The starting design was an antibody Fv directed at an EsaB/YukD family protein from Lachnospiraceae.

Target sequence: MILVDIYIPSVDKNYDFQVNENISVDNLTMEISEMIGNETKSGKIRETEDFMLCSLDQNKVLKKYNTLKDCGIKNGSRLMLV

Starting design: VH: QVQLQESGPGLVKPSETLSLTCTVSGGSIINLRHIWGWIRQPPGKGLEWIGSIRYRGRTNYNPSLKSRVTISVDTSKNQFSLKMNSMTAADTAVYYCARLRPPSAIKRIDDTDDQQDYWGQGTLVTVSS VL: QSALTQPPSVSGAPGQRVAISCTGSSANIGAGFDVHWYQQLPRTAPKLLIYGNDKRASGVPDRFSGSQSGTSASLVITGLQPEDEADYFCQSLDYTDYTEVFGTGTKVTVL

Here is the predicted structure of the unmutated complex.
Amino acid sequence: MILVDIYIPSVDKNYDFQVNENISVDNLTMEISEMIGNETKSGKIRETEDFMLCSLDQNKVLKKYNTLKDCGIKNGSRLMLV
Amino acid sequence: QVQLQESGPGLVKPSETLSLTCTVSGGSIINLRHIWGWIRQPPGKGLEWIGSIRYRGRTNYNPSLKSRVTISVDTSKNQFSLKMNSMTAADTAVYYCARLRPPSAIKRIDDTDDQQDYWGQGTLVTVSS
Amino acid sequence: QSALTQPPSVSGAPGQRVAISCTGSSANIGAGFDVHWYQQLPRTAPKLLIYGNDKRASGVPDRFSGSQSGTSASLVITGLQPEDEADYFCQSLDYTDYTEVFGTGTKVTVL
């Protein structure tokens, strides 16, 4: 398990998660959206496939079917869910 | 405390569709953190996870069963259901519904999740001509 | 989906120690996903015994302990009691399809 900080602009908050680095980006985005909720500001629910996970440290969008390990995400990494 | 109860036919003919419903009481099915699942156990054998659903409709299925399984939720009745097509004698089992534990892949640091799961009593489904 | 492998049965006299192995793969236990253990008494639903590899569920006596190493896990019962006669199942997450997998089950017999 690695510790990551995830900023979620839609709720304007940072969250700390312990995650298994062998989780895919796709499954991680699904889990975060279920834990935090995935409503837009208008109250409309976004689908999981609409979210993108970005690395703030690497300045890029993470590939959906890669694991966090494949993406070089490590303990203390800073992520953003858009 | 949350209680779960399976309901449905105890006998299904070969090639027909099984339809089971799980009624949830003592708590709401409408919860972002809860996962609702179906598990079966052939007589004298082990447990097999069938699949799960979250109240907004997201499902995960056992790959070996996926082609003939549908799990659905009815939030207005506080229920979730299992449909399994093309039943055979090999599908004879006790079927359990459950509220599953949170997934072990992720934990929010400031979250104190209840790690207990909750199981129904189980209902025997026999597939026989 | 691959089941986690357990011995079909183990036995011991009252007061003895028994251990139940649970062998997975690099896609589940070996990927670092937690192992959970269930106790199933005759004609009852399974009951959570150990979660998160080594944490006892509420009301579980301290004679039950779990551990995980590599692709395998172990449940140990010390001071075996007659009421411990039951079926025991391990469980983990498989990341290939993001699905739950159970072990094959172990019957514990108290002699």

Residues are numbered sequentially along each chain. All structures were generated by models and all binding effects were predicted from them, not measured.

CDR-H3 lay along a target strand, with heavy-chain Ala105, Lys107 and Ile109 forming backbone hydrogen bonds to target Asn20, Gln18 and Asp16. Heavy-chain Ile106 sat between that strand and a helix, against target Phe17, Val19, Glu31 and Met35. CDR-H1, CDR-H2 and CDR-L3 met the helix, while CDR-L1 reached target Asn20 and Asn22. This design was the first baseline.

## Mutant 1: heavy-chain 107 and 117

Heavy-chain Lys107, backbone-bonded to target Gln18, was changed to Tyr, and heavy-chain Asp117, which had no consistent target contact, to His. The mutant ranked worse. It could not be placed reliably on the target, and neither mutation could be singled out.

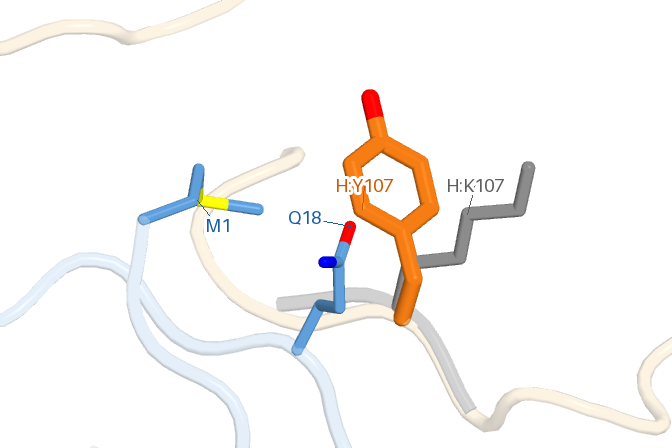
Heavy-chain Lys107 to Tyr near target Met1 and Gln18, with the old side chain gray, the new one orange and target residues blue. Each close-up shows one of several predicted models, with close polar atoms joined by dashes; only those that persist from model to model count as bonds in the text.

## Mutant 2: heavy-chain 54

Heavy-chain Arg54 to Asp replaced a residue that formed a salt bridge with target Glu31 and lay against Met30 and Glu34. Predicted affinity decreased sharply. No dependable pose emerged, plausibly because a negative charge now faced two glutamates.

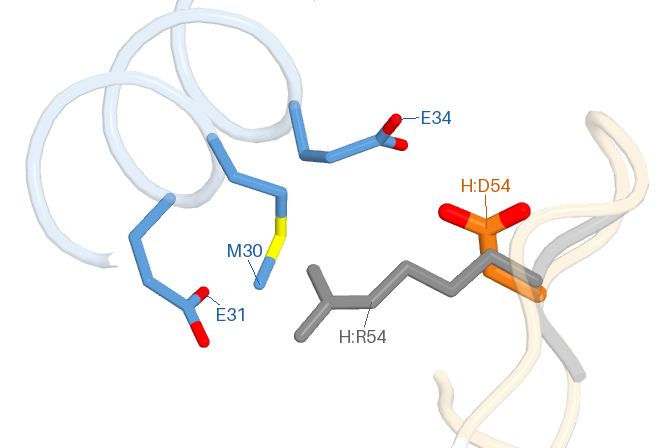
Heavy-chain Arg54 to Asp, overlaid on the earlier pose, with target Met30, Glu31 and Glu34.

## Mutant 3: heavy-chain 56 and 108

Heavy-chain Arg56, resting on target Ile45, became Met, and heavy-chain Arg108, on target Tyr15 and Phe17, became His. The predicted effect was negative. The pose was uncertain, though losing two positive charges may have mattered against this acidic surface.

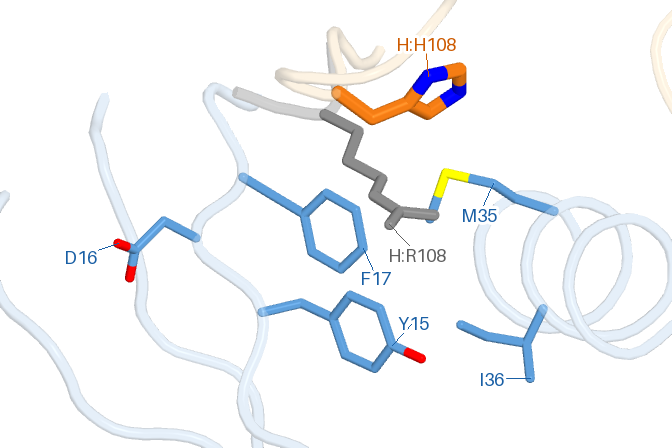
Heavy-chain Arg108 to His beside target Tyr15, Phe17 and Met35.

## Mutant 4: heavy-chain 104

Heavy-chain Ser104, which only grazed target Met1, was mutated to Thr. The ranking was essentially unchanged, and the baseline was kept. Thr grazed Met1 too, so its extra methyl group apparently found little to do.

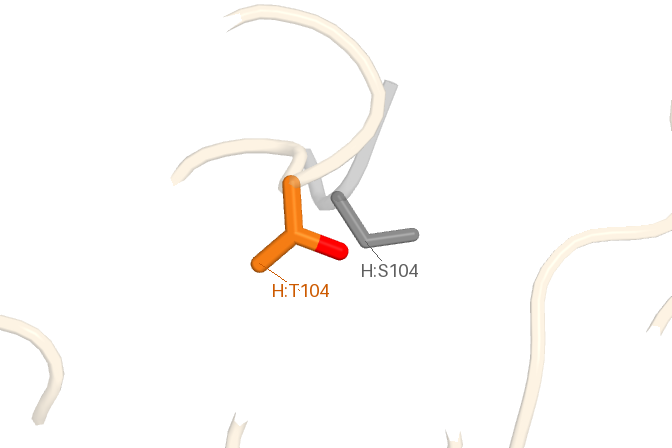
Heavy-chain Ser104 to Thr, with no target residue near enough to draw.

## Mutant 5: heavy-chain 107 and light-chain 98

Heavy-chain Lys107 to Tyr, at the backbone bond to target Gln18, was paired with light-chain Tyr98 to Arg. Tyr98 had contacted target Asn27 and hydrogen-bonded to Glu31. The mutant was a better predicted binder and became the baseline.

Heavy-chain Tyr107 kept the backbone bond and added contact with target Met1. Light-chain Arg98 formed a salt bridge with target Glu31 and lay against Glu34. The pose shifted, and heavy-chain Arg54 gave up its own bridge to Glu31. Arg suits this acidic patch, and Tyr107 had also appeared in the poorer mutant 1, but neither mutation was tested alone.

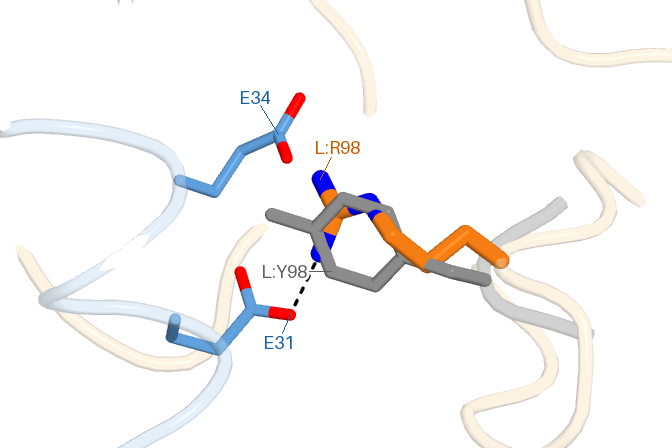
Light-chain Tyr98 to Arg with target Glu31 and Glu34, the old binder overlaid on the new pose.

## Mutant 6: heavy-chain 104 and 106

Heavy-chain Ser104, now just brushing target Glu31, became Trp. Heavy-chain Ile106, nestled among target Phe17, Val19, Glu31, Ile32 and Met35, became Leu. The mutant ranked far worse and had no reliable pose. Trp may have been too bulky, or Leu the wrong shape for the pocket.

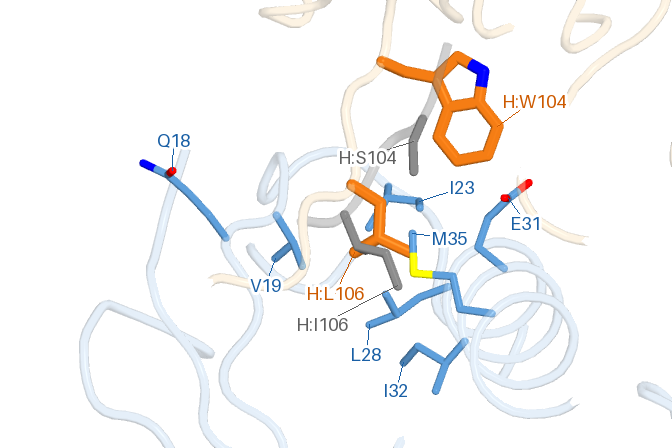
Heavy-chain Ile106 to Leu and Ser104 to Trp amid target Val19, Glu31, Ile32 and Met35.

## Mutant 7: heavy-chain 33 and light-chain 98

Heavy-chain Arg33 to Lys and light-chain Arg98 to Trp altered the salt-bridge partners of target Glu39 and Glu31, respectively. The predicted effect was strongly negative.

In a shifted pose, Lys33 touched target Asn38, while Trp98 lay on target Ile23, Asn27 and Glu31. Heavy-chain Arg54 regained its bridge to Glu31, but losing both other bridges and some CDR-H3 packing probably outweighed that.

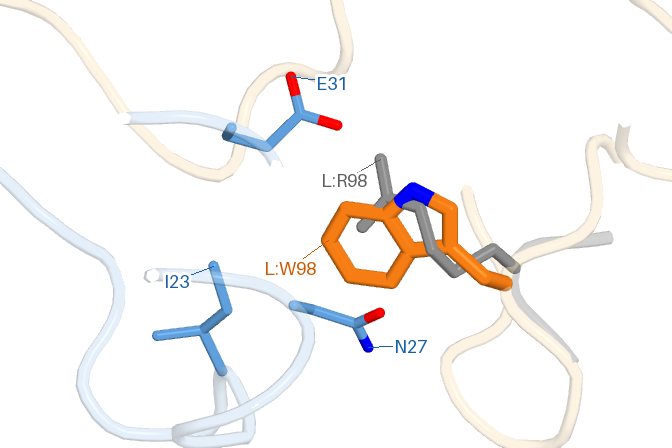
Light-chain Arg98 to Trp with target Ile23, Asn27 and Glu31, the old binder overlaid on the new pose.

## Mutant 8: heavy-chain 60 and 108

Heavy-chain Asn60, which made no stable target contact, was changed to Trp, and heavy-chain Arg108 to Tyr. Arg108 had lain on target Tyr15, Phe17 and Met35 and formed a salt bridge with Glu39. Predicted affinity increased, and both mutations entered the baseline.

Trp60 reached target Glu34. Tyr108 kept the earlier packing, added target Ile36, and hydrogen-bonded to Glu39 and the Met35 backbone. A ring with a polar tip seems well matched to this hydrophobic patch with a polar rim, although Trp60 may share the credit.

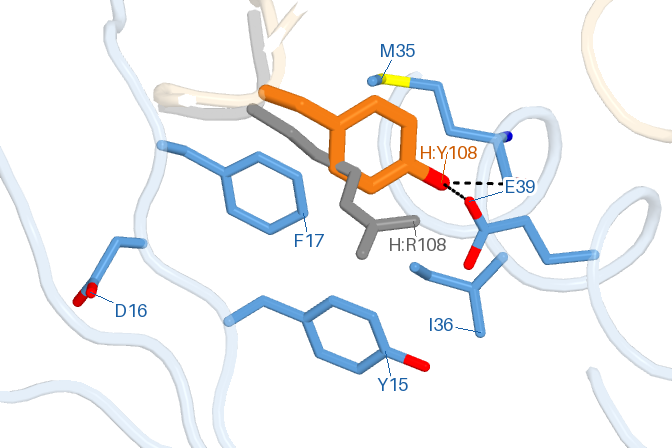
Heavy-chain Arg108 to Tyr among target Tyr15, Phe17, Met35, Ile36 and Glu39.

## Mutant 9: heavy-chain 58 and 107

Heavy-chain Arg58, salt-bridged to target Glu34, became Leu, and heavy-chain Tyr107, on target Met1 and backbone-bonded to Gln18, became Arg. This was a poorer predicted binder.

Leu58 only skimmed target Glu34 and Gly43, while Arg107 kept both of Tyr's contacts. Elsewhere, polar contacts to target Glu31 and Glu34 appeared, but heavy-chain Arg33 lost its bridge to Glu39 and heavy-chain Tyr108 its bond to Met35. The contacts did not single out a cause.

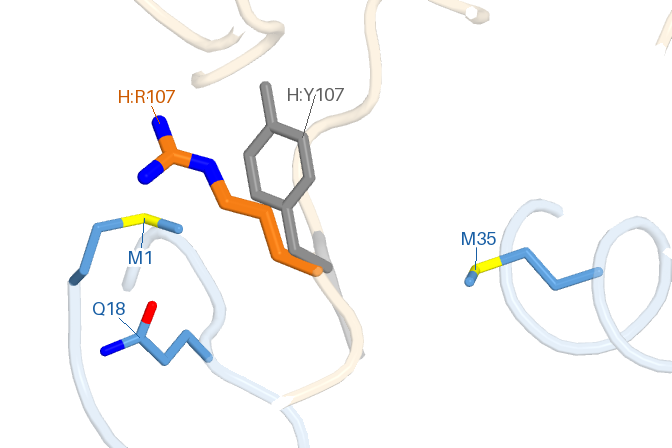
Heavy-chain Tyr107 to Arg near target Met1, Gln18 and Met35.

## Mutant 10: heavy-chain 107 and 108

Heavy-chain Tyr107 to Arg was combined with heavy-chain Tyr108 to Lys, replacing the rings on target Met1 and on the patch around Phe17 and Met35. The mutant ranked much worse.

Arg107 kept the backbone bond to target Gln18 but left Met1. Lys108 formed a salt bridge with target Glu39, yet lost Tyr15, Ile36 and the bond to Met35. The charge pair apparently could not replace the aromatic packing.

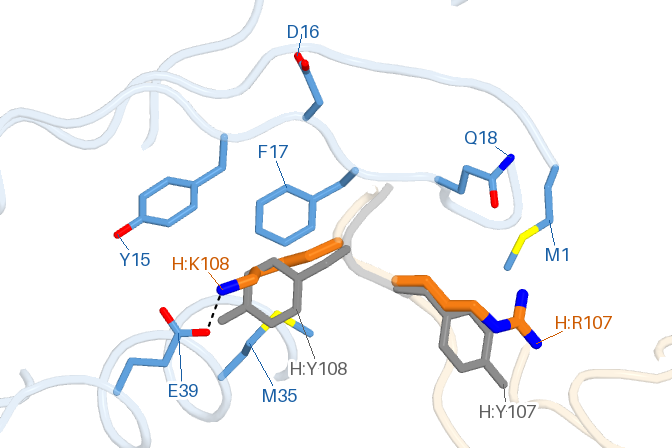
Heavy-chain Tyr108 to Lys and Tyr107 to Arg with target Met1, Phe17, Gln18, Met35 and Glu39.

## Mutant 11: heavy-chain 105 and 108

Heavy-chain Ala105, backbone-bonded to target Asn20 and touching Ile23, became Thr. Heavy-chain Tyr108, hydrogen-bonded to target Met35 and Glu39, became Phe. Predicted affinity decreased greatly, and the pose was unresolved. Phe lacks the hydroxyl for those bonds and Thr is bulkier than Ala, so either could have been responsible.

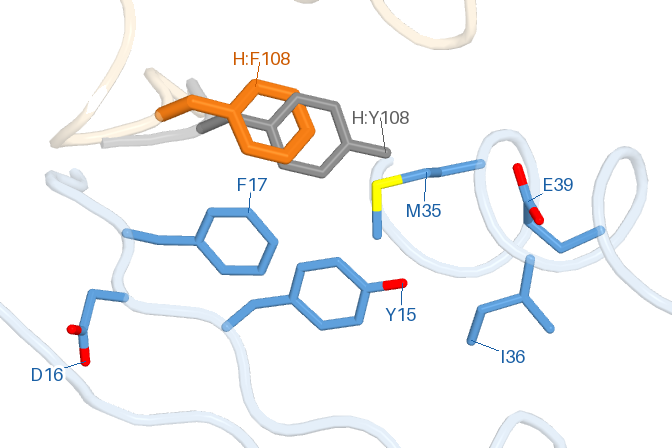
Heavy-chain Tyr108 to Phe beside target Phe17, Met35, Ile36 and Glu39.

## Mutant 12: heavy-chain 107 and light-chain 93

Heavy-chain Tyr107, at target Met1 and Gln18, was changed to Phe, and light-chain Leu93, at the fringe of target Glu31, to Pro. The result was a much poorer predicted binder, with no trustworthy pose. Pro may have distorted CDR-L3, though a role for the lost hydroxyl could not be excluded.

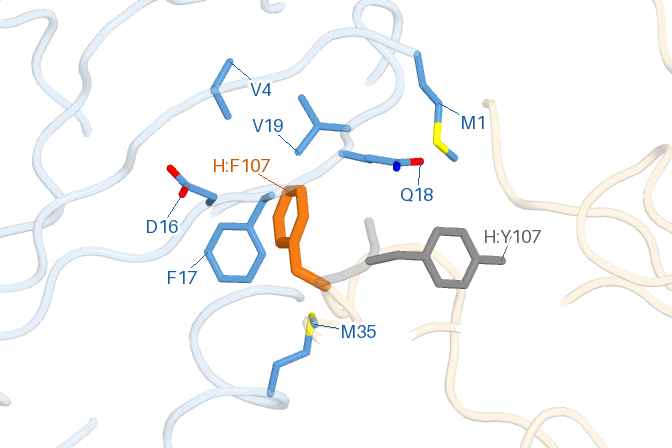
Heavy-chain Tyr107 to Phe, overlaid on the earlier pose, near target Met1, Phe17 and Gln18.

## Mutant 13: heavy-chain 105

Heavy-chain Ala105 to Gln changed only the residue lying against target Asn20 and Ile23. The predicted effect was large and negative. The binder could not be positioned with confidence. Together with mutant 11, this suggested little room for more than a methyl group where the two backbones meet.

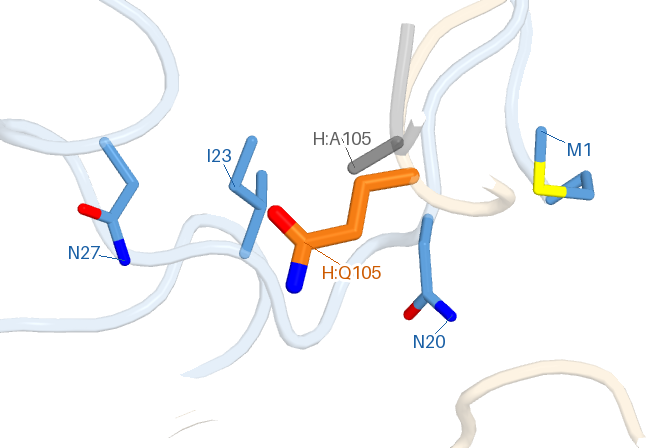
Heavy-chain Ala105 to Gln near target Asn20, Ile23 and Asn27.

## Mutant 14: heavy-chain 32 and 108

Heavy-chain Leu32, in marginal contact with target Asn38 and Glu39, became Ile. Heavy-chain Tyr108, spanning the patch from target Tyr15 to Glu39, became Pro. The mutant ranked far below the baseline.

Ile32 settled against Asn38 and Glu39, but Pro108 reached only target Phe17 and Met35 and made neither hydrogen bond. Heavy-chain Ile106 also lost Met35. Pro, short and restrictive to the backbone, was the likelier cause.

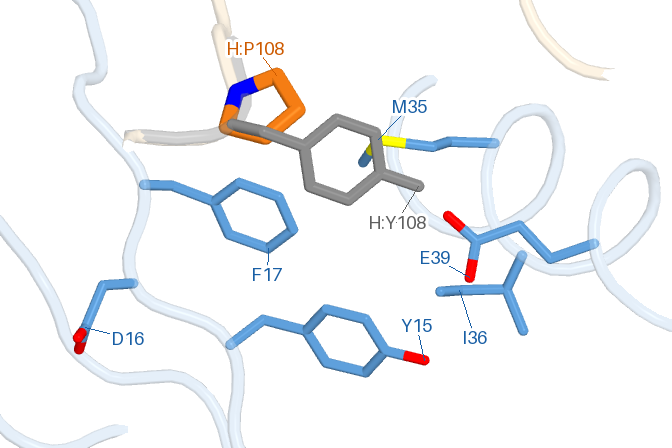
Heavy-chain Tyr108 to Pro with target Tyr15, Phe17, Met35 and Glu39.

## Mutant 15: light-chain 32

Light-chain Gly32, whose backbone hydrogen-bonded to target Asn20, was mutated to Ser. Predicted affinity decreased steeply, and no convincing pose was found. CDR-L1 may need a backbone conformation that favors Gly, or there may be no space for a side chain.

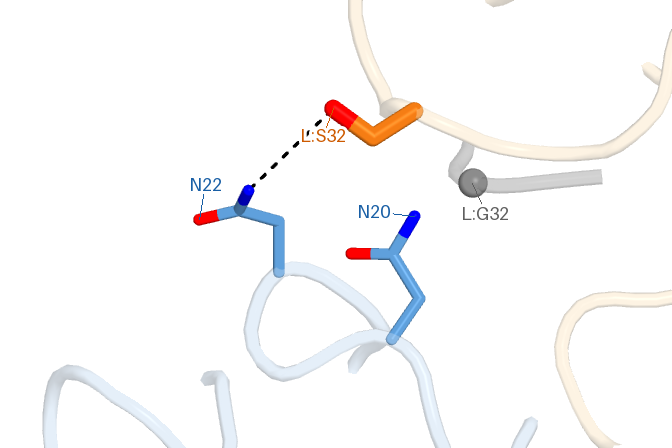
Light-chain Gly32 to Ser beside target Asn20 and Asn22.

## Mutant 16: heavy-chain 33 and light-chain 33

Heavy-chain Arg33, salt-bridged to target Glu39, became Tyr, and light-chain Phe33, lightly touching target Glu31, became Arg. The mutant was a far poorer predicted binder. Its pose was uncertain. Losing the Glu39 bridge would fit mutant 7, but a second mutation clouded both results.

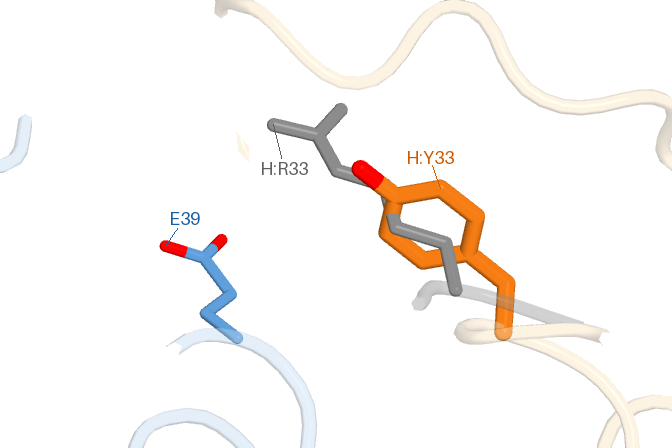
Heavy-chain Arg33 to Tyr near target Glu39.

## Mutant 17: heavy-chain 58

Heavy-chain Arg58 to Thr replaced a residue that lay against target Glu34 and formed a salt bridge with it. The mutant ranked better and became the baseline.

Thr58 hardly touched Glu34, while heavy-chain Arg54 gained contact with it. The shorter side chain may have made room for Arg54, though the contacts did not fully explain the gain. The bridge from position 58 was evidently dispensable, so mutant 9 more likely suffered from Leu itself or from Arg107.

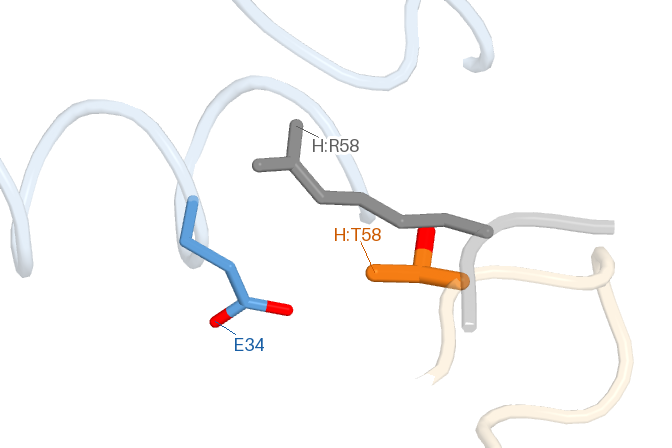
Heavy-chain Arg58 to Thr near target Glu34.

## The resulting design

Mutant 17 was the best overall and ranked far better than the start, with a confidently modelled interface. It carried heavy-chain Arg58 to Thr, Asn60 to Trp, Lys107 to Tyr and Arg108 to Tyr, plus light-chain Tyr98 to Arg.

Final design: VH: QVQLQESGPGLVKPSETLSLTCTVSGGSIINLRHIWGWIRQPPGKGLEWIGSIRYRGTTWYNPSLKSRVTISVDTSKNQFSLKMNSMTAADTAVYYCARLRPPSAIYYIDDTDDQQDYWGQGTLVTVSS VL: QSALTQPPSVSGAPGQRVAISCTGSSANIGAGFDVHWYQQLPRTAPKLLIYGNDKRASGVPDRFSGSQSGTSASLVITGLQPEDEADYFCQSLDYTDRTEVFGTGTKVTVL

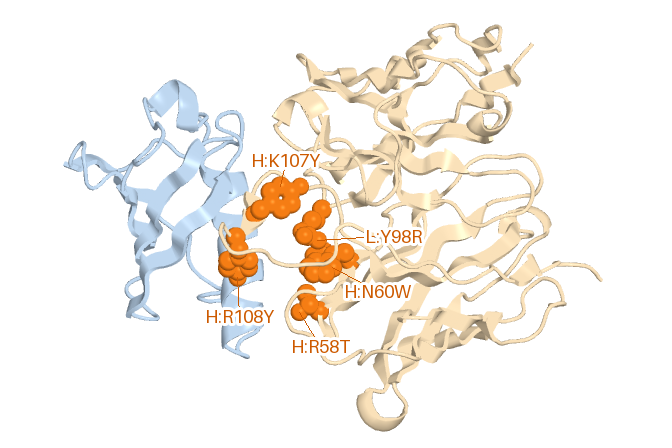
The final complex, with the target pale blue, the binder pale orange and side chains that differ from the start as orange spheres.

The predictions favored a CDR-H3 that pairs its backbone with target Asp16, Gln18 and Asn20 through heavy-chain positions 109, 107 and 105. The preferred heavy-chain side chains were a small Ala105, a hydrophobic Ile106 between strand and helix, Tyr107 over target Met1, and Tyr108 covering target Phe17, Met35 and Ile36 while hydrogen-bonding at the rim. Ile109, against target Leu3, was never varied.

Along the acidic helix, they favored one Arg for each glutamate: light-chain Arg98 for target Glu31, heavy-chain Arg54 for Glu34 and heavy-chain Arg33 for Glu39. Heavy-chain Trp60 added packing on Glu34, and Thr was preferred to another Arg at heavy-chain 58. Much of this rested on paired mutations.

The clearest things to avoid, each predicted from a single mutation, were Asp at heavy-chain 54, a long side chain such as Gln at heavy-chain 105, and even a small one such as Ser in place of light-chain Gly32. Paired mutations also argued against giving up heavy-chain Tyr108 or Arg33.